Interviewer: How does a small protein grip a helical surface where greasy leucines lie among charged arginines and glutamates? That is the problem posed by this site on a DUF892 family protein from Burkholderiales.

The target sequence: MGVLGQMYRLLTVAGAHEADKASDRRPLQLRLNDARRELDIALDAGRTDTAHLRLMVQEMERTFELRNTHARLLEGQDQEDAAMEIYETNVTDMFAGSVPYERLLQIYTHKKATKEAQRVARACLAHAAVDLDAATRALCLSTLQIPNEIDPE

The starting minibinder, 73 residues long: PTDEEYELASNVLFDGIEIGLLIMIEEVKSGGKKLTLREVGKEALAEESKKTGIKFNEDDIKFWTNQVEELLR

Co-folded model of the target and the binder:
């Protein structure tokens, strides 16, 4: 048994404590936001028993990250439909970052799938607006045929 | 096990997988030699070892390979 196997066993024991959280059916971003808020409250209160909250937050953040990286790999391998499926999962989970939206917008626009591109642009503006880079915001507005009031330069 | 040990375990496992995926993306982008998952795992764990100081053996490469195969199936 190597070091990774030993580490995995440790996490499996910890994961038994988190099994109840895994049944939550809300979009992953909302569950993440709640877990972050709970962690912030615990830290502000000076609690030192916060490892389970930190692990829960990390697992949800890394779920999004691994999905995006896996989809990028699939795109590189010419597995566009499989990549799109993963990006769409992140859209359904209300991911608050630009990657799945930007990638789906490029793909749907290239395919001339205007209704799907517009659906994704609306979702992007609704879910990721706080952290959205100017170029992705401009792409969303252009897709929806809305004048961009902020110069993307 | 301490809270810090759980957190380290989570970071190491995740980071090892992410590094491997990024290596495979770079192979595709560059059009270079296509590595097997075992070879990717060896490189990913070597990079993780540089970051953390943790030494990995052949059992770790096998474990990594099995985890990534499940992820990519």
């Amino acid at each position: 048994m190597g070091v990774l196997g030993q580490m995995y066993r440790l996490l499996t024991v910890a994961g038994a404590h988190e099994a109840d959280k895994a049944s939550d059916r809300r979009p992953l971003q909302l569950r993440l936001n709640d877990a972050r808020r709970e962690l912030d409250i615990a830290l502000d209160a000076g609690r030192t028993d916060t490892a389970h909250l930190r692990l829960m937050v990390q697992e949800m953040e890394r779920t999004f990250e691994l999905r995006n990286t896996h989809a990028r790999l699939l795109e590189g391998q010419d597995q566009e439909d499989a990549a799109m499926e993963i990006y769409e999962t992140n859209v359904t989970d209300m991911f608050a970052g630009s990657v799945p939206y930007e990638r789906l917008l490029q793909i749907y626009t290239h395919k001339k799938a205007t209704k799907e591109a517009q659906r994704v642009a609306r979702a992007c503006l609704a879910h990721a607006a706080v952290d959205l880079d100017a170029a992705t915001r401009a792409l969303c507005l252009s897709t929806l045929q809305i004048p961009n009031e902020i110069d993307p330069e | 096990p301490t809270d810090e040990e759980y957190e380290l375990a989570s970071n190491v496992l995740f980071d090892g997988i992410e590094i491997g995926l990024l290596i495979m993306i770079e192979e595709v982008k560059s059009g270079g030699k296509k590595l097997t998952l075992r070879e990717v795992g060896k490189e990913a764990l070597a990079e993780e070892s540089k970051k953390t100081g943790i030494k990995f053996n052949e059992d770790d490469i096998k474990f990594w390979t099995n985890q990534v195969e499940e992820l990519l199936r």

Designer: It has to cover the nonpolar patches while accommodating the polar groups between them. The binder's first helix lies across two target helices, and its later segments gather mostly around the target's N-terminus. All structures and effects on binding here are computed predictions, not measurements.

Interviewer: In the binder's first helix, Ala9 touches target Met7 and Leu11, and Leu22 touches target Thr69. What does changing Ala9 to Phe and Leu22 to Lys do to affinity?

Designer: It lowers predicted affinity sharply. The binder shifts, placing Phe9 against target Leu66, His70 and Leu73, while Lys22 has no lasting partner. The ring may be too large for alanine's spot, though the lysine could contribute. The starting design stays.

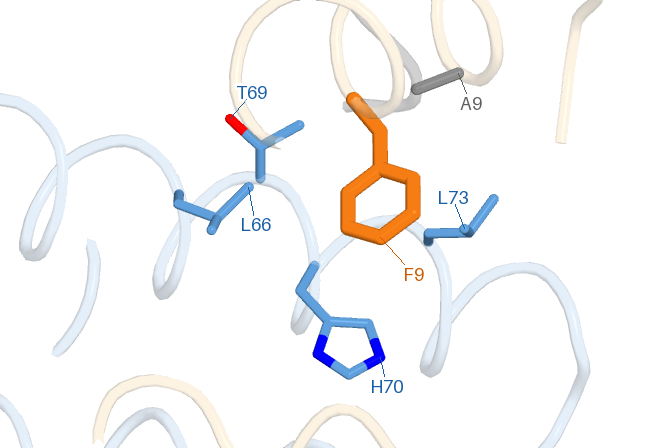
Ala9 to Phe near target Leu66, His70 and Leu73, with the old binder overlaid on the new pose, the old side chain gray, the new one orange and target residues blue. The close-ups each come from a single predicted structure, whose polar contacts are dashed; the description keeps to bonds found in a majority of the models.

Interviewer: Binder Glu18 hydrogen-bonds to target Thr69 but sits near the like-charged Glu65. In the binder's third helix, Asp59 grazes target Met1 and Gly2, and Leu71 grazes target His70. Would Glu18 to Ala, Asp59 to Arg and Leu71 to Met give a firmer hold?

Designer: No, the predicted hold is far weaker, and the binder cannot be placed reliably. Losing the hydrogen bond may outweigh any relief from repulsion, but the three changes can't be separated.

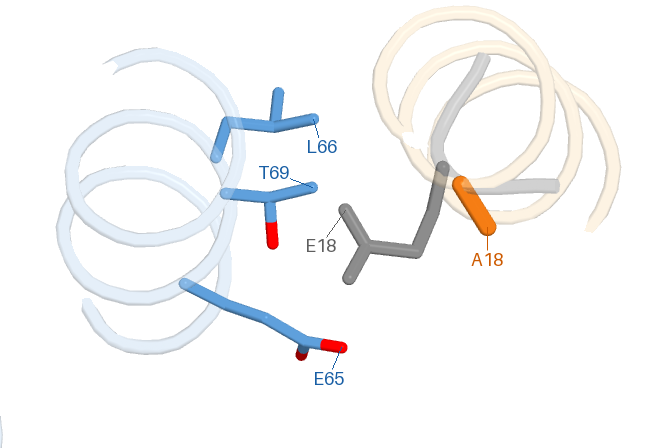
Glu18 to Ala, overlaid on the earlier pose, with target Glu65, Leu66 and Thr69.

Interviewer: Binder Ala9 and Ser10 both rest on target Leu11. Tell me whether Ala9 to Arg and Ser10 to Arg affect binding.

Designer: They seem to: modelled binding weakens greatly, with no dependable arrangement of the complex. Two long, charged side chains probably suit this tight, nonpolar spot poorly.

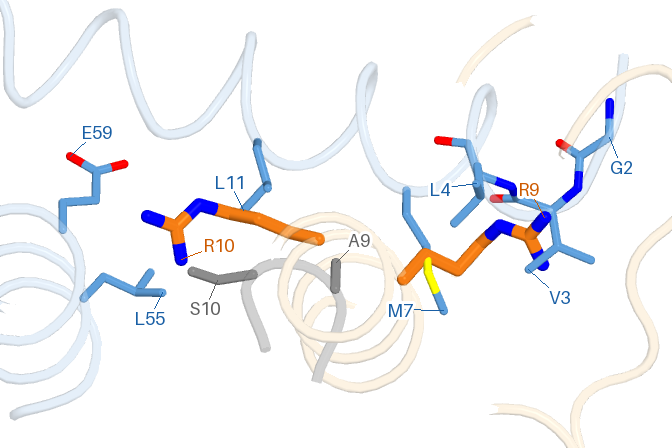
Ala9 to Arg and Ser10 to Arg, overlaid on the earlier pose, with target Met7, Leu11 and Leu55.

Interviewer: Phe14, midway along the binder's first helix, lies against target Arg62 and Leu66. Is Phe14 to Tyr bad news?

Designer: No, it's good news for predicted binding, and this becomes the best design so far. Tyr14 keeps both partners, and binder Glu18 no longer sits against target Glu65. Tyrosine plausibly preserves the ring packing while offering a hydroxyl to a polar edge, and the eased repulsion may help.

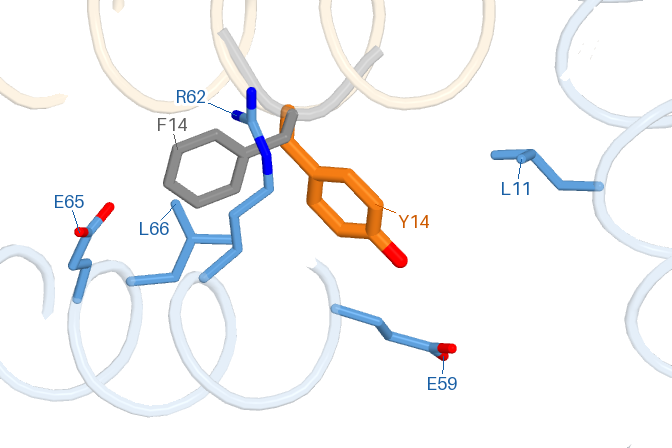
Phe14 to Tyr beside target Arg62, Glu65 and Leu66.

Interviewer: Binder Tyr6 touches target Ala14 and Leu55, Tyr14 has the partners just described, and Glu18 now meets target Leu66 and Thr69. How would Tyr6 to Val, Tyr14 to Gln and Glu18 to Ile change the interaction?

Designer: They are expected to weaken it severely. The binder sits differently: Val6 has no stable contact, Gln14 only brushes target Leu10 and Leu11, and Ile18 meets target Leu66. Removing two rings and a hydrogen bond together probably unseats the helix.

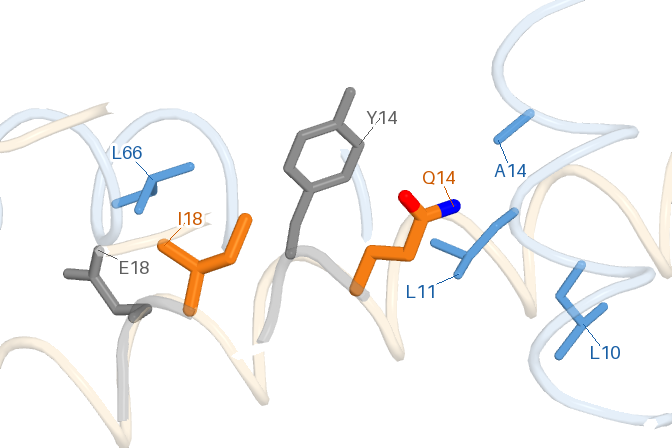
Tyr14 to Gln and Glu18 to Ile, with the old binder overlaid on the new pose, near target Leu10, Leu11 and Leu66.

Interviewer: Binder Lys29, late in the first helix, has no regular partner. Leu45, in the second, touches target Leu4, and Lys55, in a loop, grazes target Val3. Categorise Lys29 to Glu, Leu45 to Tyr and Lys55 to Glu: affinity-enhancing, reducing or neutral.

Designer: Affinity-enhancing, by prediction, and all three carry forward. Glu29 forms a salt bridge with target Arg72, while Tyr45 and Glu55 keep their predecessors' contacts. Binder Ser10 and Tyr14 also gain hydrogen bonds to target Arg62 and Glu65, respectively. The new charge pair is an attractive explanation, but no design isolates it.

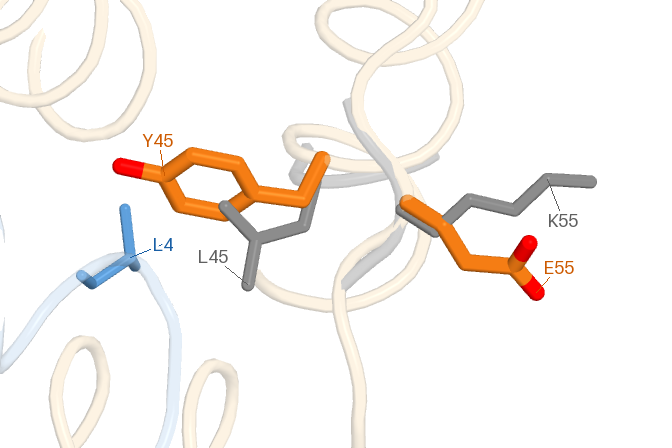
Leu45 to Tyr and Lys55 to Glu, with target Leu4.

Interviewer: Ile25, in the binder's first helix, nestles among target Thr69, Arg72 and Leu73. What does Ile25 to Tyr do to affinity?

Designer: Computed affinity falls steeply. Tyr25 keeps only target Arg72, and the salt bridge from binder Glu29 disappears. The long ring apparently cannot fill the space as compact isoleucine does.

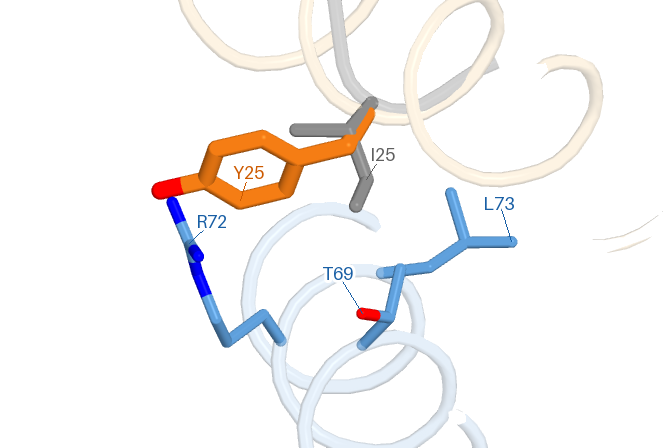
Ile25 to Tyr beside target Thr69, Arg72 and Leu73.

Interviewer: On the same helix, Leu13 contacts target Leu4, Met7, Tyr8 and Leu11. With Leu13 to Ser, would the binder hold more firmly?

Designer: No, much less firmly in the prediction. Ser13 just skims target Met7 and Leu11, and binder Ser10 and Asn11 lose their hydrogen bonds to target Arg62. A small polar group likely leaves this hydrophobic cluster underfilled.

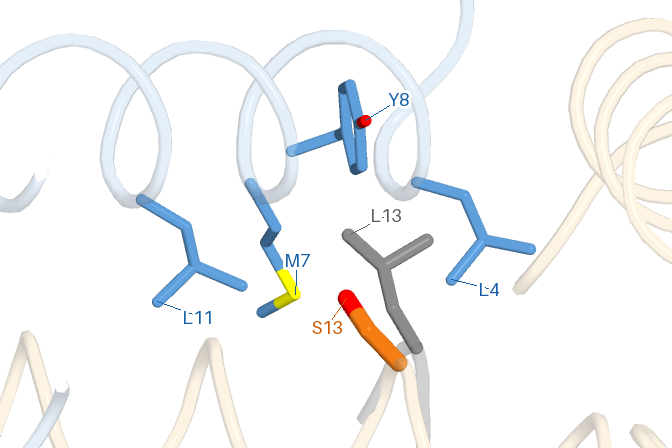
Leu13 to Ser among target Leu4, Met7, Tyr8 and Leu11.

Interviewer: Binder Asn11 hydrogen-bonds to target Arg62, and Phe63, in the third helix, covers target Leu4, Gly5 and Tyr8. Tell me whether Asn11 to Thr and Phe63 to Tyr affect binding.

Designer: They seem to: predicted binding is far weaker. Thr11 hardly reaches target Arg62, while Tyr63 keeps the same neighbours. The lost hydrogen bond or a hydroxyl in nonpolar surroundings could be costly, but the contacts don't settle which.

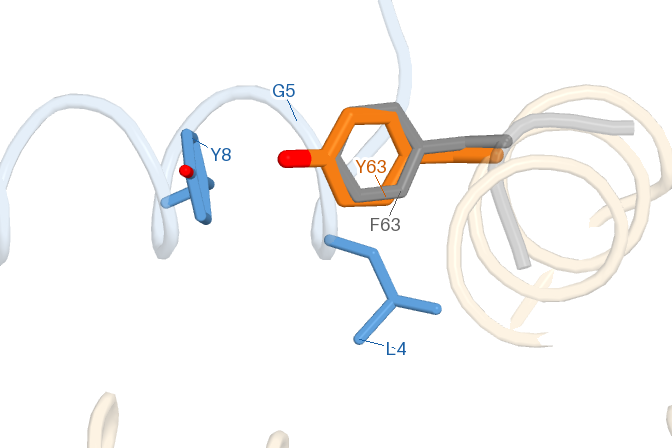
Phe63 to Tyr against target Leu4, Gly5 and Tyr8.

Interviewer: Binder Ser10 touches target Leu11 and bonds to Arg62, Glu18 bonds to target Thr69, and Phe63 covers that N-terminal patch. Are Ser10 to Asp, Glu18 to Leu and Phe63 to Gly bad news?

Designer: Yes, very bad news for modelled binding. Asp10 gains a salt bridge to target Arg62, but Leu18 lies on target Leu66 and Thr69 without the hydrogen bond, and Gly63 loses touch. One charge pair apparently cannot make up for those losses, and glycine may also loosen the helix.

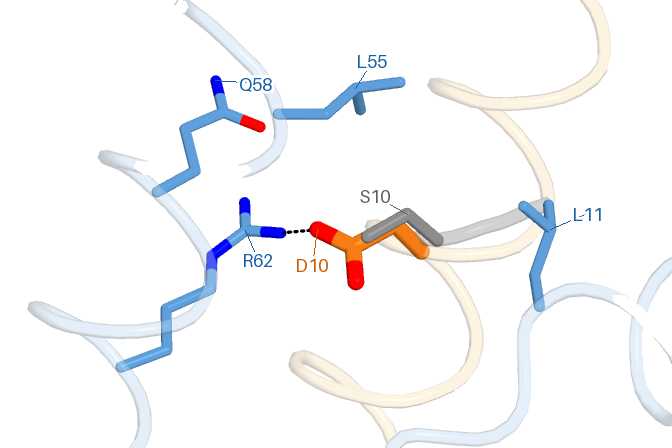
Ser10 to Asp near target Leu11, Gln58 and Arg62.

Interviewer: Early in the binder's first helix, Tyr6 now rests on target Leu10, Ala14 and Leu55, and Asn11 still bonds to target Arg62. How would Tyr6 to Leu and Asn11 to Thr change the interaction?

Designer: They are predicted to strengthen it, and both join the best design so far. Leu6 keeps the same partners, and here Thr11 does hydrogen-bond to target Arg62. Leucine may fit that aliphatic patch more neatly, though the contacts don't explain the gain. Threonine is evidently acceptable in this setting, which casts suspicion on Tyr63 in the earlier pairing.

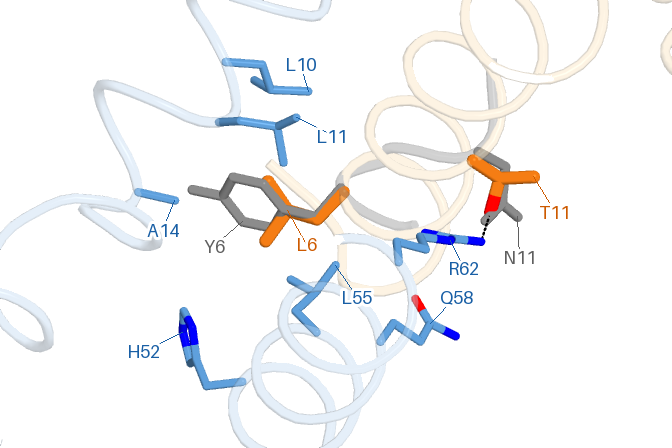
Tyr6 to Leu and Asn11 to Thr, with target Leu10, Ala14, Leu55 and Arg62.

Interviewer: Ile17, in the middle of that helix, leans on target Leu66. Is Ile17 to Thr affinity-enhancing, reducing or neutral?

Designer: Strongly affinity-reducing, as computed, and no trustworthy bound position emerges. Threonine is branched like isoleucine but smaller and polar, so the hydrophobic cover over target Leu66 probably matters.

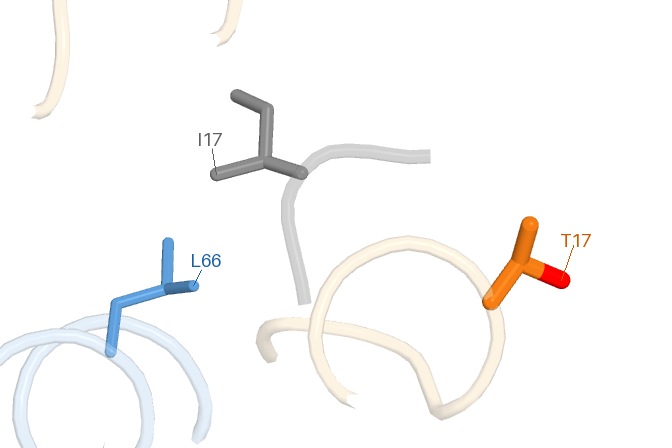
Ile17 to Thr, overlaid on the earlier pose, with target Leu66.

Interviewer: Binder Thr11 bonds to target Arg62, Val12 touches target Met7, and Glu18 bonds to target Thr69. What do Thr11 to Ser, Val12 to Ile and Glu18 to Asn do to affinity?

Designer: They lower predicted affinity. Ile12 stays on target Met7, but Ser11 and Asn18 scarcely reach the old partners. Losing both hydrogen bonds is a likely cause, along with lost packing by binder Leu6 and Leu8.

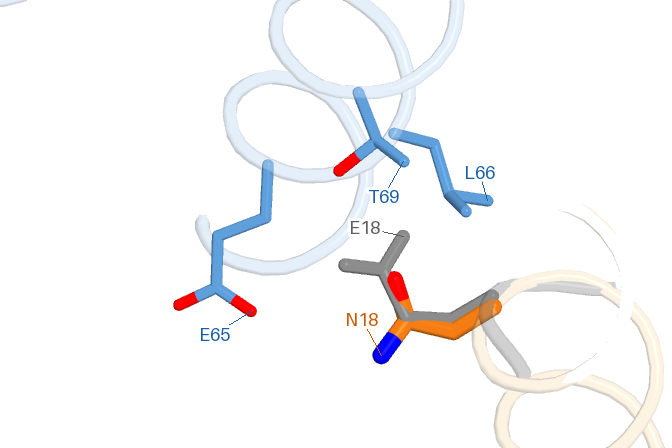
Glu18 to Asn near target Glu65, Leu66 and Thr69.

Interviewer: Return to binder Phe63, over target Leu4, Gly5 and Tyr8. Would Phe63 to Met give a firmer hold?

Designer: No, the expected hold is about as firm as before, so phenylalanine stays. Met63 covers the same residues, suggesting that nonpolar bulk matters more here than an aromatic ring.

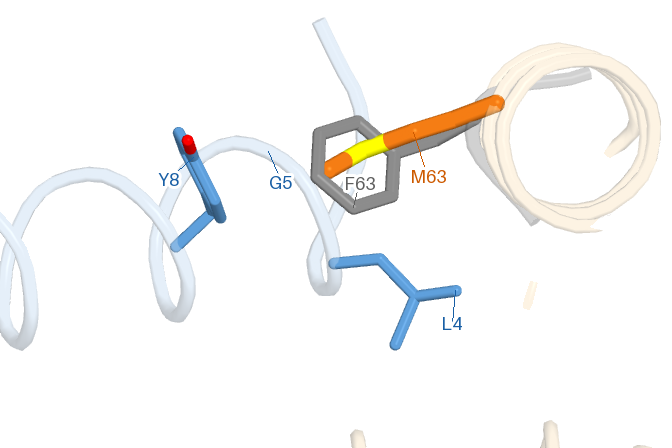
Phe63 to Met against target Leu4, Gly5 and Tyr8.

Interviewer: Binder Glu18 meets target Leu66 and Thr69, Glu29 pairs with target Arg72, and the loop's Phe56 touches target Leu4. Tell me whether Glu18 to Lys, Glu29 to Met and Phe56 to Leu affect binding.

Designer: They seem to: computed binding weakens. Lys18 trades its old contacts for a salt bridge with target Glu65, Met29 has no persistent partner, and Leu56 touches target Val3 and Leu4. The new bridge probably fails to repay the lost links to target Thr69 and Arg72.

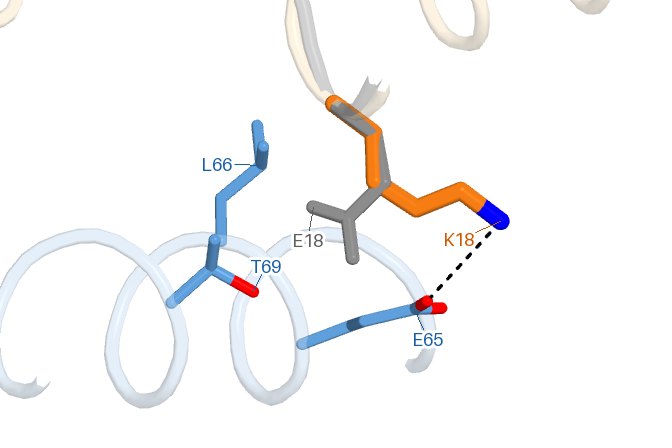
Glu18 to Lys near target Glu65, Leu66 and Thr69.

Interviewer: Binder Thr11 bonds to target Arg62, Met24 farther along the helix covers target Leu73, and Glu55 brushes target Val3. Are Thr11 to Gln, Met24 to Val and Glu55 to Leu bad news?

Designer: Yes, predicted binding suffers badly, and the complex is too uncertain to read contacts from. Valine may be too short to reach target Leu73, and it favors helices less than methionine, but any of the changes could be responsible.

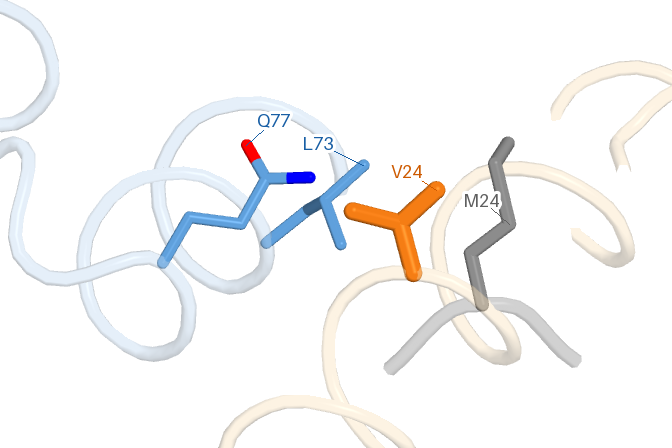
Met24 to Val, overlaid on the earlier pose, with target Leu73 and Gln77.

Interviewer: Asp60, in the binder's third helix, hydrogen-bonds to the backbone of target Val3 and Leu4, while Glu18 bonds to target Thr69. How would Glu18 to Arg and Asp60 to Ser change the interaction?

Designer: They would greatly weaken it, according to the prediction. Arg18 only grazes target Leu66, and Ser60 makes no sustained contact. Aspartate suits the exposed backbone amides at the start of a helix, so the binder may be losing a polar anchor at both places.

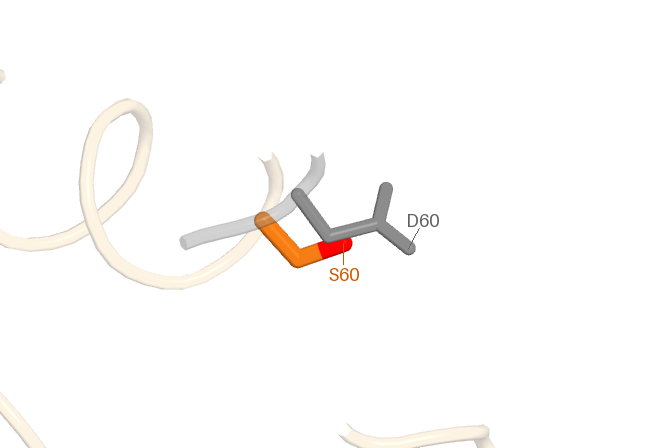
Asp60 to Ser, with the old binder overlaid on the new pose and no target residue near enough to draw.

Interviewer: Binder Ile25 sits among target Thr69, Arg72 and Leu73, Tyr45 touches target Leu4, and Glu55 skims target Val3. How would you categorise Ile25 to Met, Tyr45 to Arg and Glu55 to Gln?

Designer: As heavily reducing predicted affinity. Arg45 and Gln55 keep the old contacts, but Met25 loses target Thr69, and binder Glu29 loses its salt bridge. That echoes tyrosine at position 25, hinting that isoleucine's shape matters, although placing arginine beside target Leu4 may also hurt.

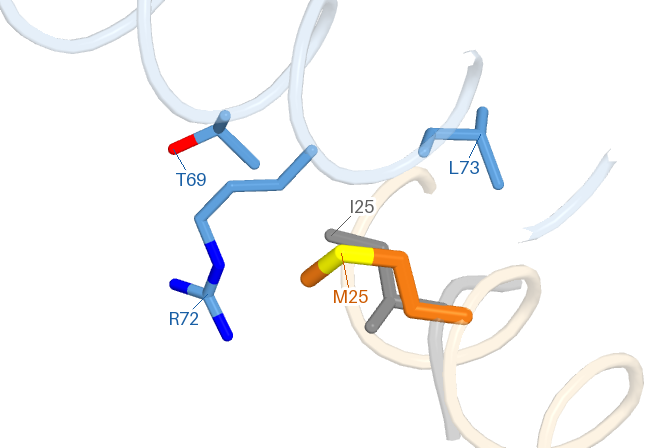
Ile25 to Met beside target Thr69, Arg72 and Leu73.

Interviewer: Which design comes out best overall?

Designer: The one carrying Tyr6 to Leu, Asn11 to Thr, Phe14 to Tyr, Lys29 to Glu, Leu45 to Tyr and Lys55 to Glu. It is predicted to bind far better than the start, with a confidently modelled interface.

Its sequence: PTDEELELASTVLYDGIEIGLLIMIEEVESGGKKLTLREVGKEAYAEESKKTGIEFNEDDIKFWTNQVEELLR

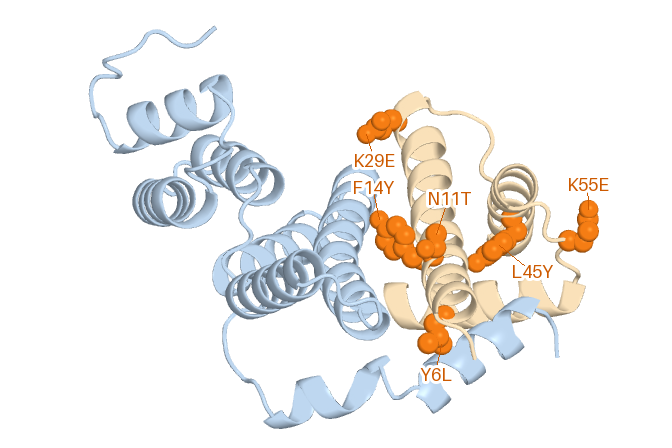
The final complex, with the target pale blue, the binder pale orange and side chains that differ from the start as orange spheres.

Interviewer: So what does this target want from a binder?

Designer: The predictions favor a closely fitted hydrophobic face on the binder's first helix. The clearest cases are Leu13 against target Leu4, Met7 and Tyr8, Ile17 against target Leu66, and Ile25 among target Thr69, Arg72 and Leu73. Tyrosine is preferred to phenylalanine at binder position 14, and either phenylalanine or methionine serves at 63.

Less certainly, since the evidence comes from combined changes, they favor leucine at binder position 6, a small residue at 9 and methionine at 24. The same caution applies to the polar links: binder Ser10 and Thr11 to target Arg62, Glu18 to target Thr69, Glu29 to target Arg72, and Asp60 to the target's N-terminal backbone.

They argue against small polar residues at binder positions 13 and 17, bulk at 9, a ring at 25, and giving up established packing and hydrogen bonds to gain a salt bridge.